The target is a DUF4242 domain-containing protein from an unclassified Variovorax, possibly a single domain of it: MPRYLVERTFPEGLEIPVTDVGARACGMVIANNAKRGVTWVHSYVSKDHRKSFCVYDSPNPEAIRETAGDNSLPVDTITEVTVLDPYFYRA

The starting binder is a nanobody, numbered sequentially along its chain: QVQLVESGGGLVQSGDSLRLSCTASGRTFPIFLMGWYRQAPGKRRELVADIANRLTADYADSVKGRFTISRDNTKDTVYLQMNSLKPEDTAVYYCNAYILARGVEYWGKGTQVTVSS

Modelled complex:
């Protein structure tokens, strides 16, 4: 499964509090993503909360753009990536 | 800020149908999750149904097959079609909206639904 890095900008800031409604919303995001074969791996958020760097496994970048629409999230760029991990070099 | 205005409540007979509407105004952000909660006298507020944009809907077990949630994003309006109403559906129904990127939840003032036997 190809892996992608998705960059997003939030001019007014990104907040995703760990609450009951937040957890239910997150579950619905996962369900929306799954309909298009998209799996969320993890995300990084800038210290000022205005930018996110989201990692997905996805069949293609079009599926990612569709899930962004499904979830009402912005997309700046989508870049196909591979993993480079120091562990790969220790054995 | 977001303001939510419910309509469509009322008094009906067991077995009847009602359609609730909730319109959002004043928003500057996409609303990810819209839905309906209800609170009967002496009970806790409970989720009835919600919908993520126009795609994924979730329902309380007690209303599955009888209630349908839908959404018109051009009117910023969520609907709850309530069929085969029962006296136990009697409650104040509250509209709820959640903005994913802002982590902010909004509530309407509620609309009374009363189902007589």
């Amino acid at each position: 499964m190809p892996r992608y890095l998705v960059e997003r900008t939030f001019p007014e800031g990104l907040e995703i509090p760990v609450t009951d409604v937040g957890a239910r919303a997150c579950g619905m995001v996962i369900a929306n993503n799954a309909k298009r074969g998209v799996t969320w791996v993890h995300s990084y958020v800038s210290k000022d909360h205005r930018k996110s760097f989201c990692v997905y496994d996805s069949p293609n970048p079009e599926a990612i753009r569709e899930t962004a629409g499904d979830n009402s999230l912005p997309v700046d760029t989508i870049t196909e990536v591979t993993v480079l991990d120091p562990y790969f070099y220790r054995a | 800020q977001v303001q939510l205005v419910e309509s469509g409540g009322g008094l009906v007979q067991s077995g009847d149908s009602l359609r609730l509407s909730c319109t959002a105004s004043g928003r500057t952000f996409p609303i990810f999750l819209m839905g309906w909660y209800r609170q009967a006298p002496g009970k806790r507020r409970e989720l009835v149904a919600d919908i993520a944009n126009r795609l994924t809907a979730d329902y309380a077990d007690s209303v599955k097959g009888r209630f349908t949630i839908s959404r018109d994003n051009t009117k910023d309006t969520v609907y709850l079609q309530m069929n085969s109403l029962k006296p136990e559906d009697t409650a104040v129904y509250y509209c709820n909206a959640y903005i994913l990127a802002r982590g902010v939840e909004y509530w309407g003032k509620g609309t009374q639904v009363t189902v007589s036997s």

The site has a helical part, including the target's V21, R24, A25, M28, V29, D70 and N71, and a loop part, including its F10, E12, L14, E15, I16 and S72. The binder's CDR1 and CDR2 lie mainly against the helices, while CDR3 reaches both parts. Every structure here is a computed model, and every binding outcome is a prediction drawn from such models. Each round mutates the incumbent, the best design so far.

Round 1 changes P to V at position 30 in CDR1 and R to Y at position 102 in CDR3. The binder is predicted to hold the target more loosely than the incumbent does. Its P30 rests on the target's S72, and its R102 forms a salt bridge with the target's E12. The mutant has no reliable pose, and either lost loop rigidity or lost charge could be responsible.

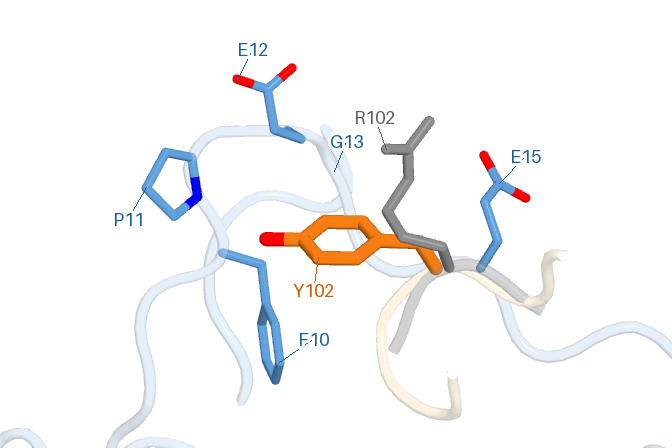
R to Y at binder position 102 near the target's E12 and E15, with the old side chain gray, the new one orange and target residues blue. Each close-up shows one of several predicted models, with close polar atoms joined by dashes; only those that persist from model to model count as bonds in the text.

Round 2 changes F to I at position 32 in CDR1, and predicted binding falls sharply. The binder's F32 spans the target's A25, M28, V29 and N71. With isoleucine, no dependable complex emerges. A smaller, branched side chain probably cannot cover this patch as a flat ring does.

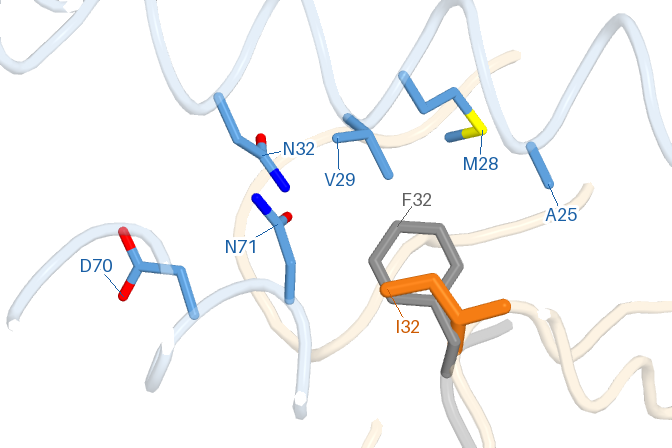
F to I at binder position 32, with the target's A25, M28, V29 and N71.

In round 3, L to G at position 55 in CDR2 appears to compromise modelled binding. The leucine lies against the target's N32 and D70, whereas glycine makes no lasting contact. The binder's A52 and T56 also leave the target's M28, although its R54 gains a salt bridge to the target's D70. Glycine may make this loop too flexible.

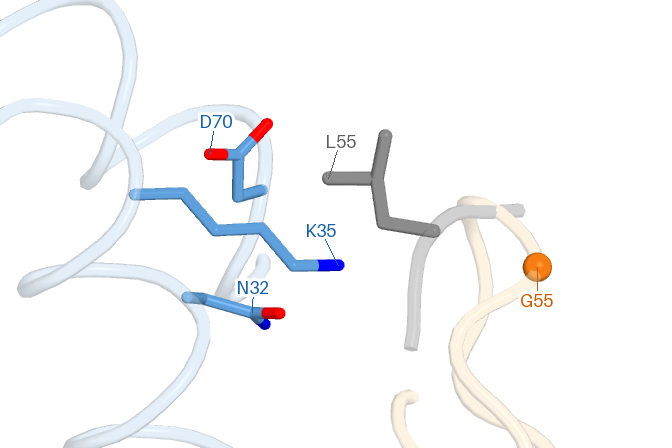
L to G at binder position 55, with the target's N32, K35 and D70.

After L to Y at position 33 in CDR1, round 4 predicts a much looser grip than the incumbent's. The leucine sits against the target's A25 and M28, and the mutant finds no convincing pose. A large ring with a polar tip plausibly does not fit so close to the helix.

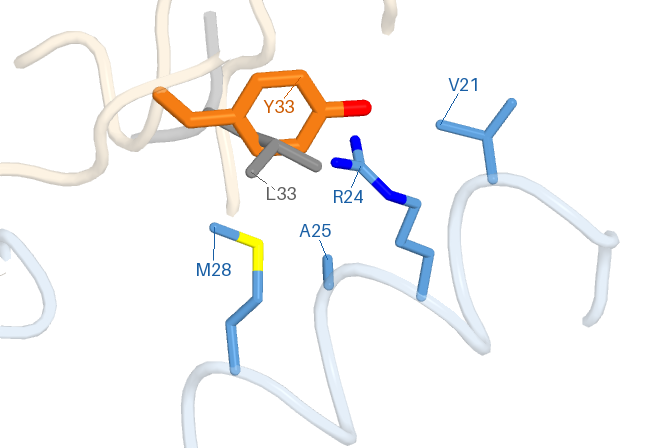
L to Y at binder position 33, with the target's R24, A25 and M28.

Round 5 changes A to M at position 52 in CDR2 and G to M at position 103 in CDR3. Predicted binding goes up, and this becomes the incumbent. The binder's M52 keeps alanine's contact with the target's M28 and extends to its N32. The binder's M103 trades glycine's backbone hydrogen bond with the target's E15 for packing against its L14 and I16. Added nonpolar contact seems to outweigh lost hydrogen bonds, including those of the binder's N53, but neither mutation can be credited alone.

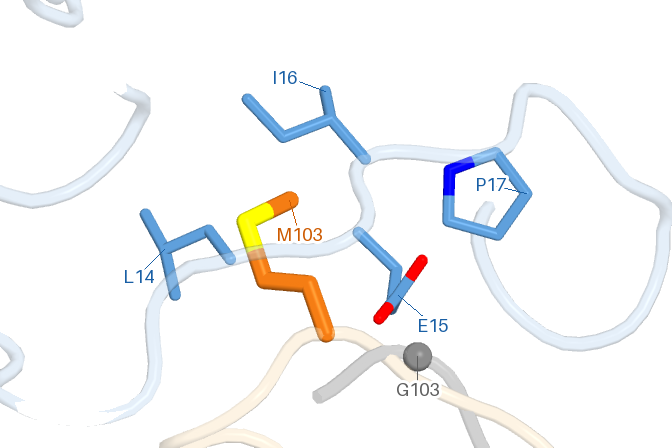
G to M at binder position 103, with the target's L14, E15 and I16.

In round 6, P to M at position 30 appears to damage modelled binding severely. The proline touches only the target's S72, yet the mutant has no trustworthy pose. Proline restricts the backbone, so its real contribution may be shaping CDR1, which would also fit round 1.

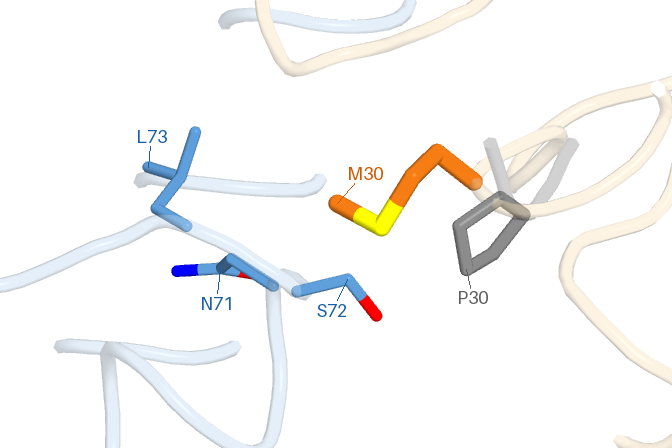
P to M at binder position 30, overlaid on the incumbent's pose, with the target's N71, S72 and L73.

After M to W at position 103, the binder of round 7 is expected to hold on more loosely than the incumbent. Methionine packs against the target's L14 and I16. Tryptophan keeps the first contact but replaces the second with a backbone hydrogen bond to I16. A flexible chain may follow this surface better than a rigid ring.

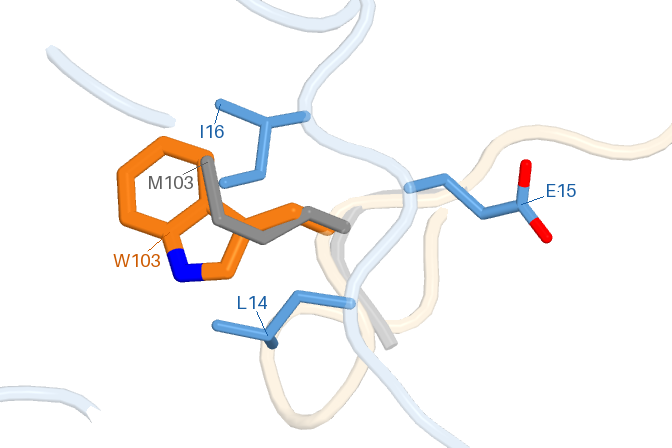
M to W at binder position 103, with the target's L14, E15 and I16.

Round 8 changes Y to L at position 98 in CDR3, and predicted binding drops steeply. The tyrosine covers the target's V21, G22 and A25, while the leucine mutant settles into no reliable pose. Glycine and alanine leave a shallow stretch of helix that seems suited to a tyrosine ring.

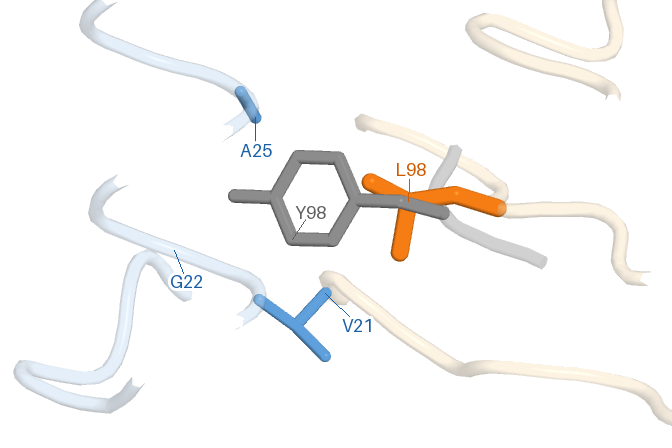
Y to L at binder position 98, with the target's V21, G22 and A25.

In round 9, L to V at position 33 together with R to H at position 102 appears to weaken modelled binding greatly. The binder's L33 meets the target's A25 and M28. Its R102 by now forms salt bridges with the target's E12 and E15 and hydrogen bonds to the backbone of that loop. The mutant yields no dependable complex. Both replacements are shorter, and histidine is mostly uncharged, so either could be the cause.

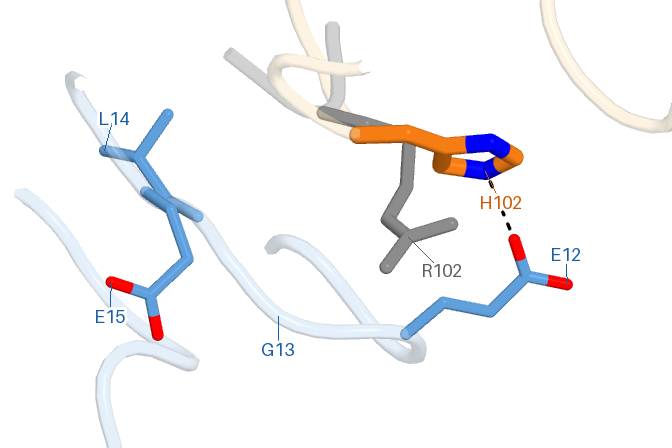
R to H at binder position 102, with the target's E12, G13, L14 and E15.

After F to T at position 29 in CDR1, round 10 predicts a tighter hold, and the mutant becomes the incumbent. Phenylalanine merely leans on the target's E12, whereas threonine hydrogen bonds to it. A hydroxyl is likely a better partner for a carboxylate. The binder's N53 also regains its hydrogen bond to the target's S72.

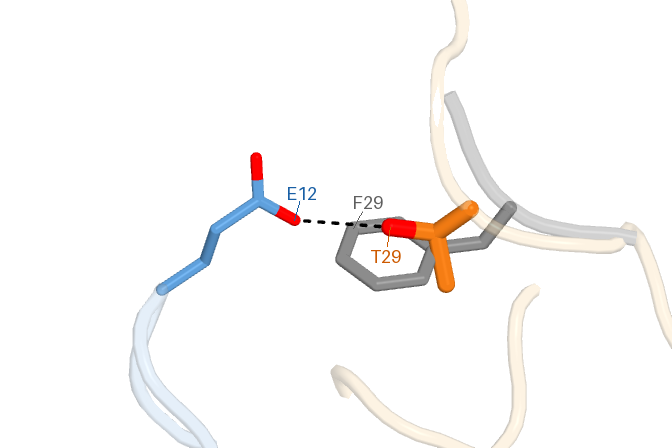
F to T at binder position 29, with the target's E12.

Round 11 changes T to P at position 28 in CDR1 and N to A at position 96 in CDR3. Predicted binding falls a long way. The binder's T28 grazes the target's E12 and its N96 touches the target's V21, and neither replacement keeps a stable contact. Such small losses hardly explain the result, though proline could be distorting CDR1.

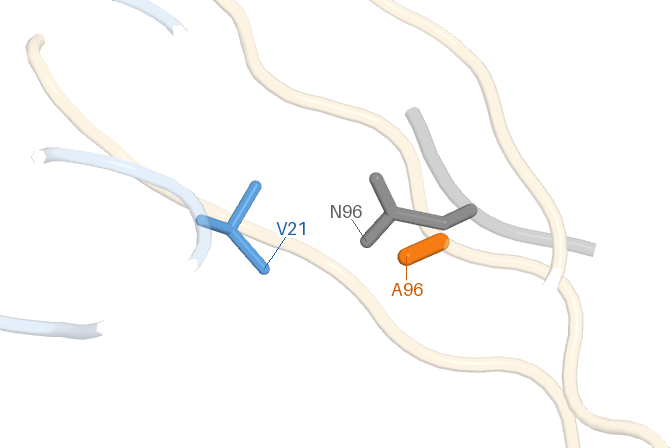
N to A at binder position 96, with the target's V21.

In round 12, V to T at position 104 with E to L at position 105, both in CDR3, appears to reduce modelled binding. Threonine, like valine, rests on the target's E15. Leucine keeps glutamate's packing against the target's T19 and V21 but loses its hydrogen bond to T19, and the binder's N96 leaves the target's V21. These losses may contribute, but the two mutations cannot be separated.

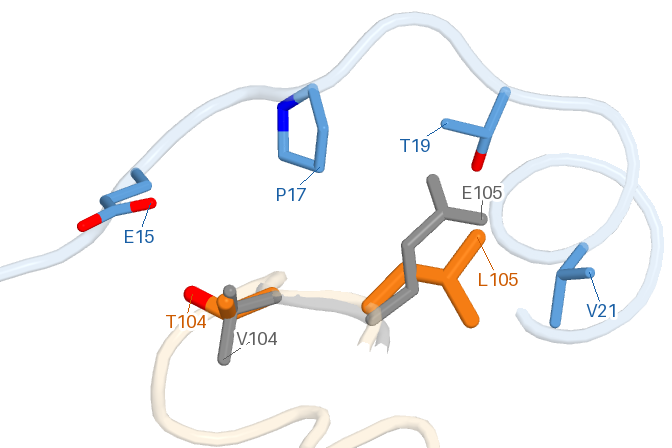
V to T at binder position 104 and E to L at 105, with the target's E15, T19 and V21.

After D to L at position 50 in CDR2 and M to F at position 103, round 13 predicts a looser hold than the incumbent's. Leucine touches the target's R24 and M28 but cannot keep aspartate's salt bridge to R24. The binder's F103 meets the target's I16, P17 and V21, giving up methionine's contact with L14. The pose shifts, taking the binder's F32 off the target's A25, M28 and V29, and the new contacts seem not to compensate.

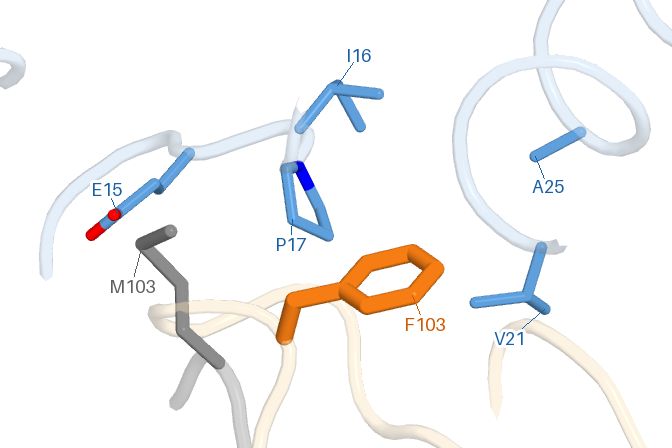
M to F at binder position 103, the old binder overlaid on the new pose, with the target's I16, P17 and V21.

Round 14 changes Y to W at position 98 and R to E at position 102, and predicted binding goes far down. No credible pose remains. Tryptophan may be too large for tyrosine's place on the target's V21, G22 and A25. Glutamate puts a negative charge where arginine pairs with the target's E12 and E15, so repulsion is also plausible.

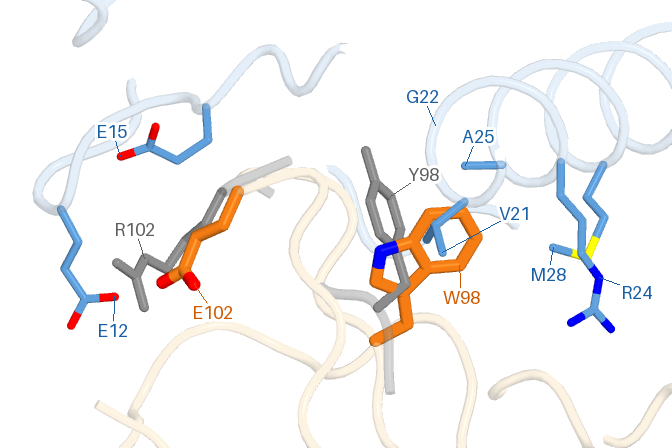
Y to W at binder position 98 and R to E at 102, with the target's E12, E15, V21, G22 and A25.

In round 15, V to K at position 104 appears to boost modelled binding, giving a new incumbent. Lysine keeps valine's packing against the target's E15 and adds a salt bridge to it. The binder's T28 and P30 also gain contacts with the target's E12 and S72, respectively. This single mutation suggests that the acidic loop welcomes more positive charge.

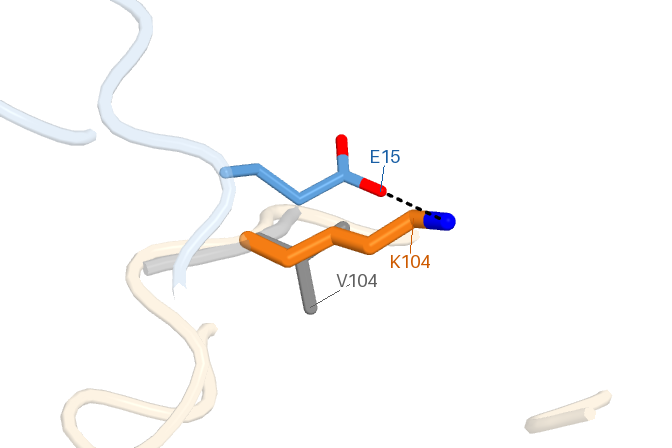
V to K at binder position 104, with the target's E15.

After N to Q at position 96, the binder of round 16 is predicted to hold on about as tightly as the incumbent, which stays. Asparagine packs against the target's V21, while glutamine only brushes it. That contact therefore seems to matter little.

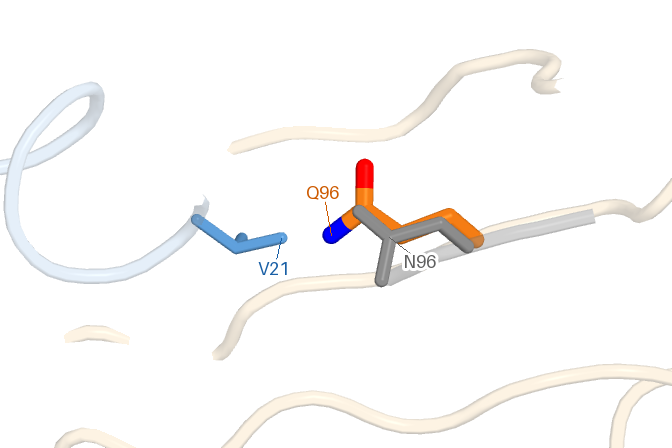
N to Q at binder position 96, with the target's V21.

Round 17 changes R to L at position 54 in CDR2 and E to S at position 105. Predicted binding rises, and both are carried forward. The arginine forms a salt bridge with the target's D70 and a hydrogen bond to its G69 backbone, but sits near its positively charged R36. Leucine keeps only the packing against D70. Serine loses glutamate's hydrogen bond to the target's T19 and scarcely reaches T19 or V21. Relief of charge repulsion may explain the gain, but neither mutation is tested alone.

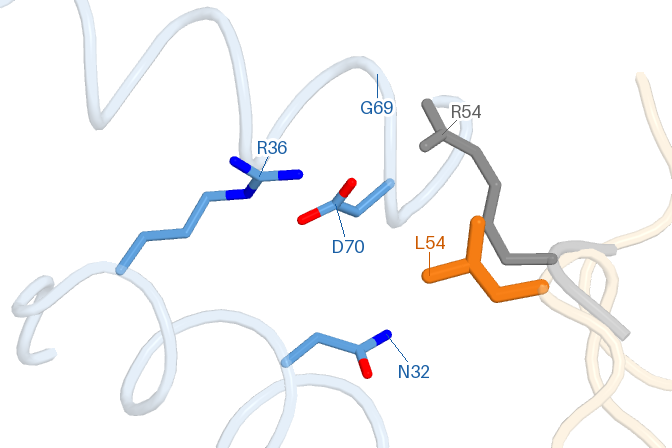
R to L at binder position 54, with the target's R36, G69 and D70.

In round 18, F to Y at position 32 with L to Q at position 33 appears to impair modelled binding badly. Tyrosine keeps phenylalanine's contacts with the target's A25, V29 and N71 but loses M28. Glutamine only skims the target's V21, A25 and M28, where leucine packs against M28. Both add polar groups to a largely nonpolar patch, a likely cost.

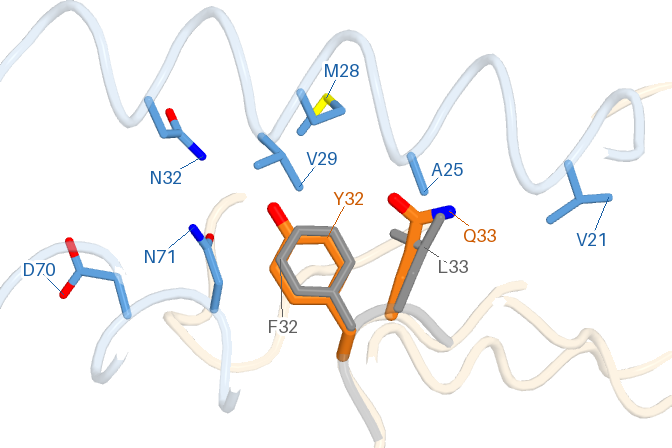
F to Y at binder position 32 and L to Q at 33, with the target's A25, M28, V29 and N71.

The best design overall comes from round 17 and carries T29, M52, L54, M103, K104 and S105. It is predicted to bind far better than the start, with a confidently modelled interface: QVQLVESGGGLVQSGDSLRLSCTASGRTTPIFLMGWYRQAPGKRRELVADIMNLLTADYADSVKGRFTISRDNTKDTVYLQMNSLKPEDTAVYYCNAYILARMKSYWGKGTQVTVSS

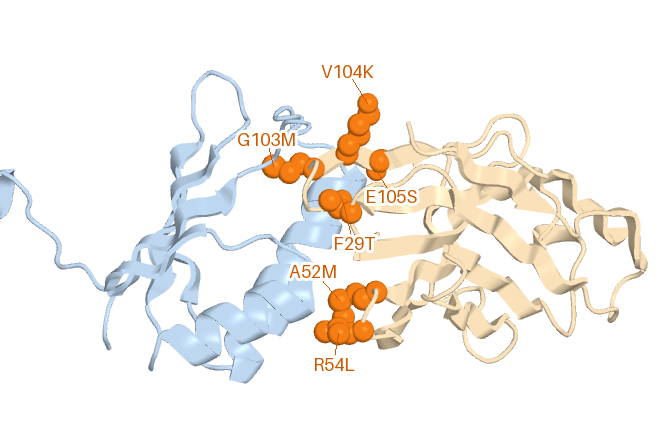
The whole final complex, target pale blue and binder pale orange, with side chains that differ from the start as orange spheres.

The predictions favor a closely fitted cover for the target's helical face from V21 to V29, supplied by the binder's F32, L33 and Y98. Every variant at those positions fares much worse, whether smaller, larger or more polar. They also favor keeping the binder's P30, and its D50 opposite the target's R24. At the acidic loop bearing the target's E12 and E15, they favor the binder's R102 and K104, with a small polar residue at 29. Flexible methionines at binder positions 52 and 103 are favored as a pair, as are L54 and S105. The changes to avoid are rings at 103, glycine at 55 and, more tentatively, positive charge near the target's R36 or negative charge facing its acidic loop.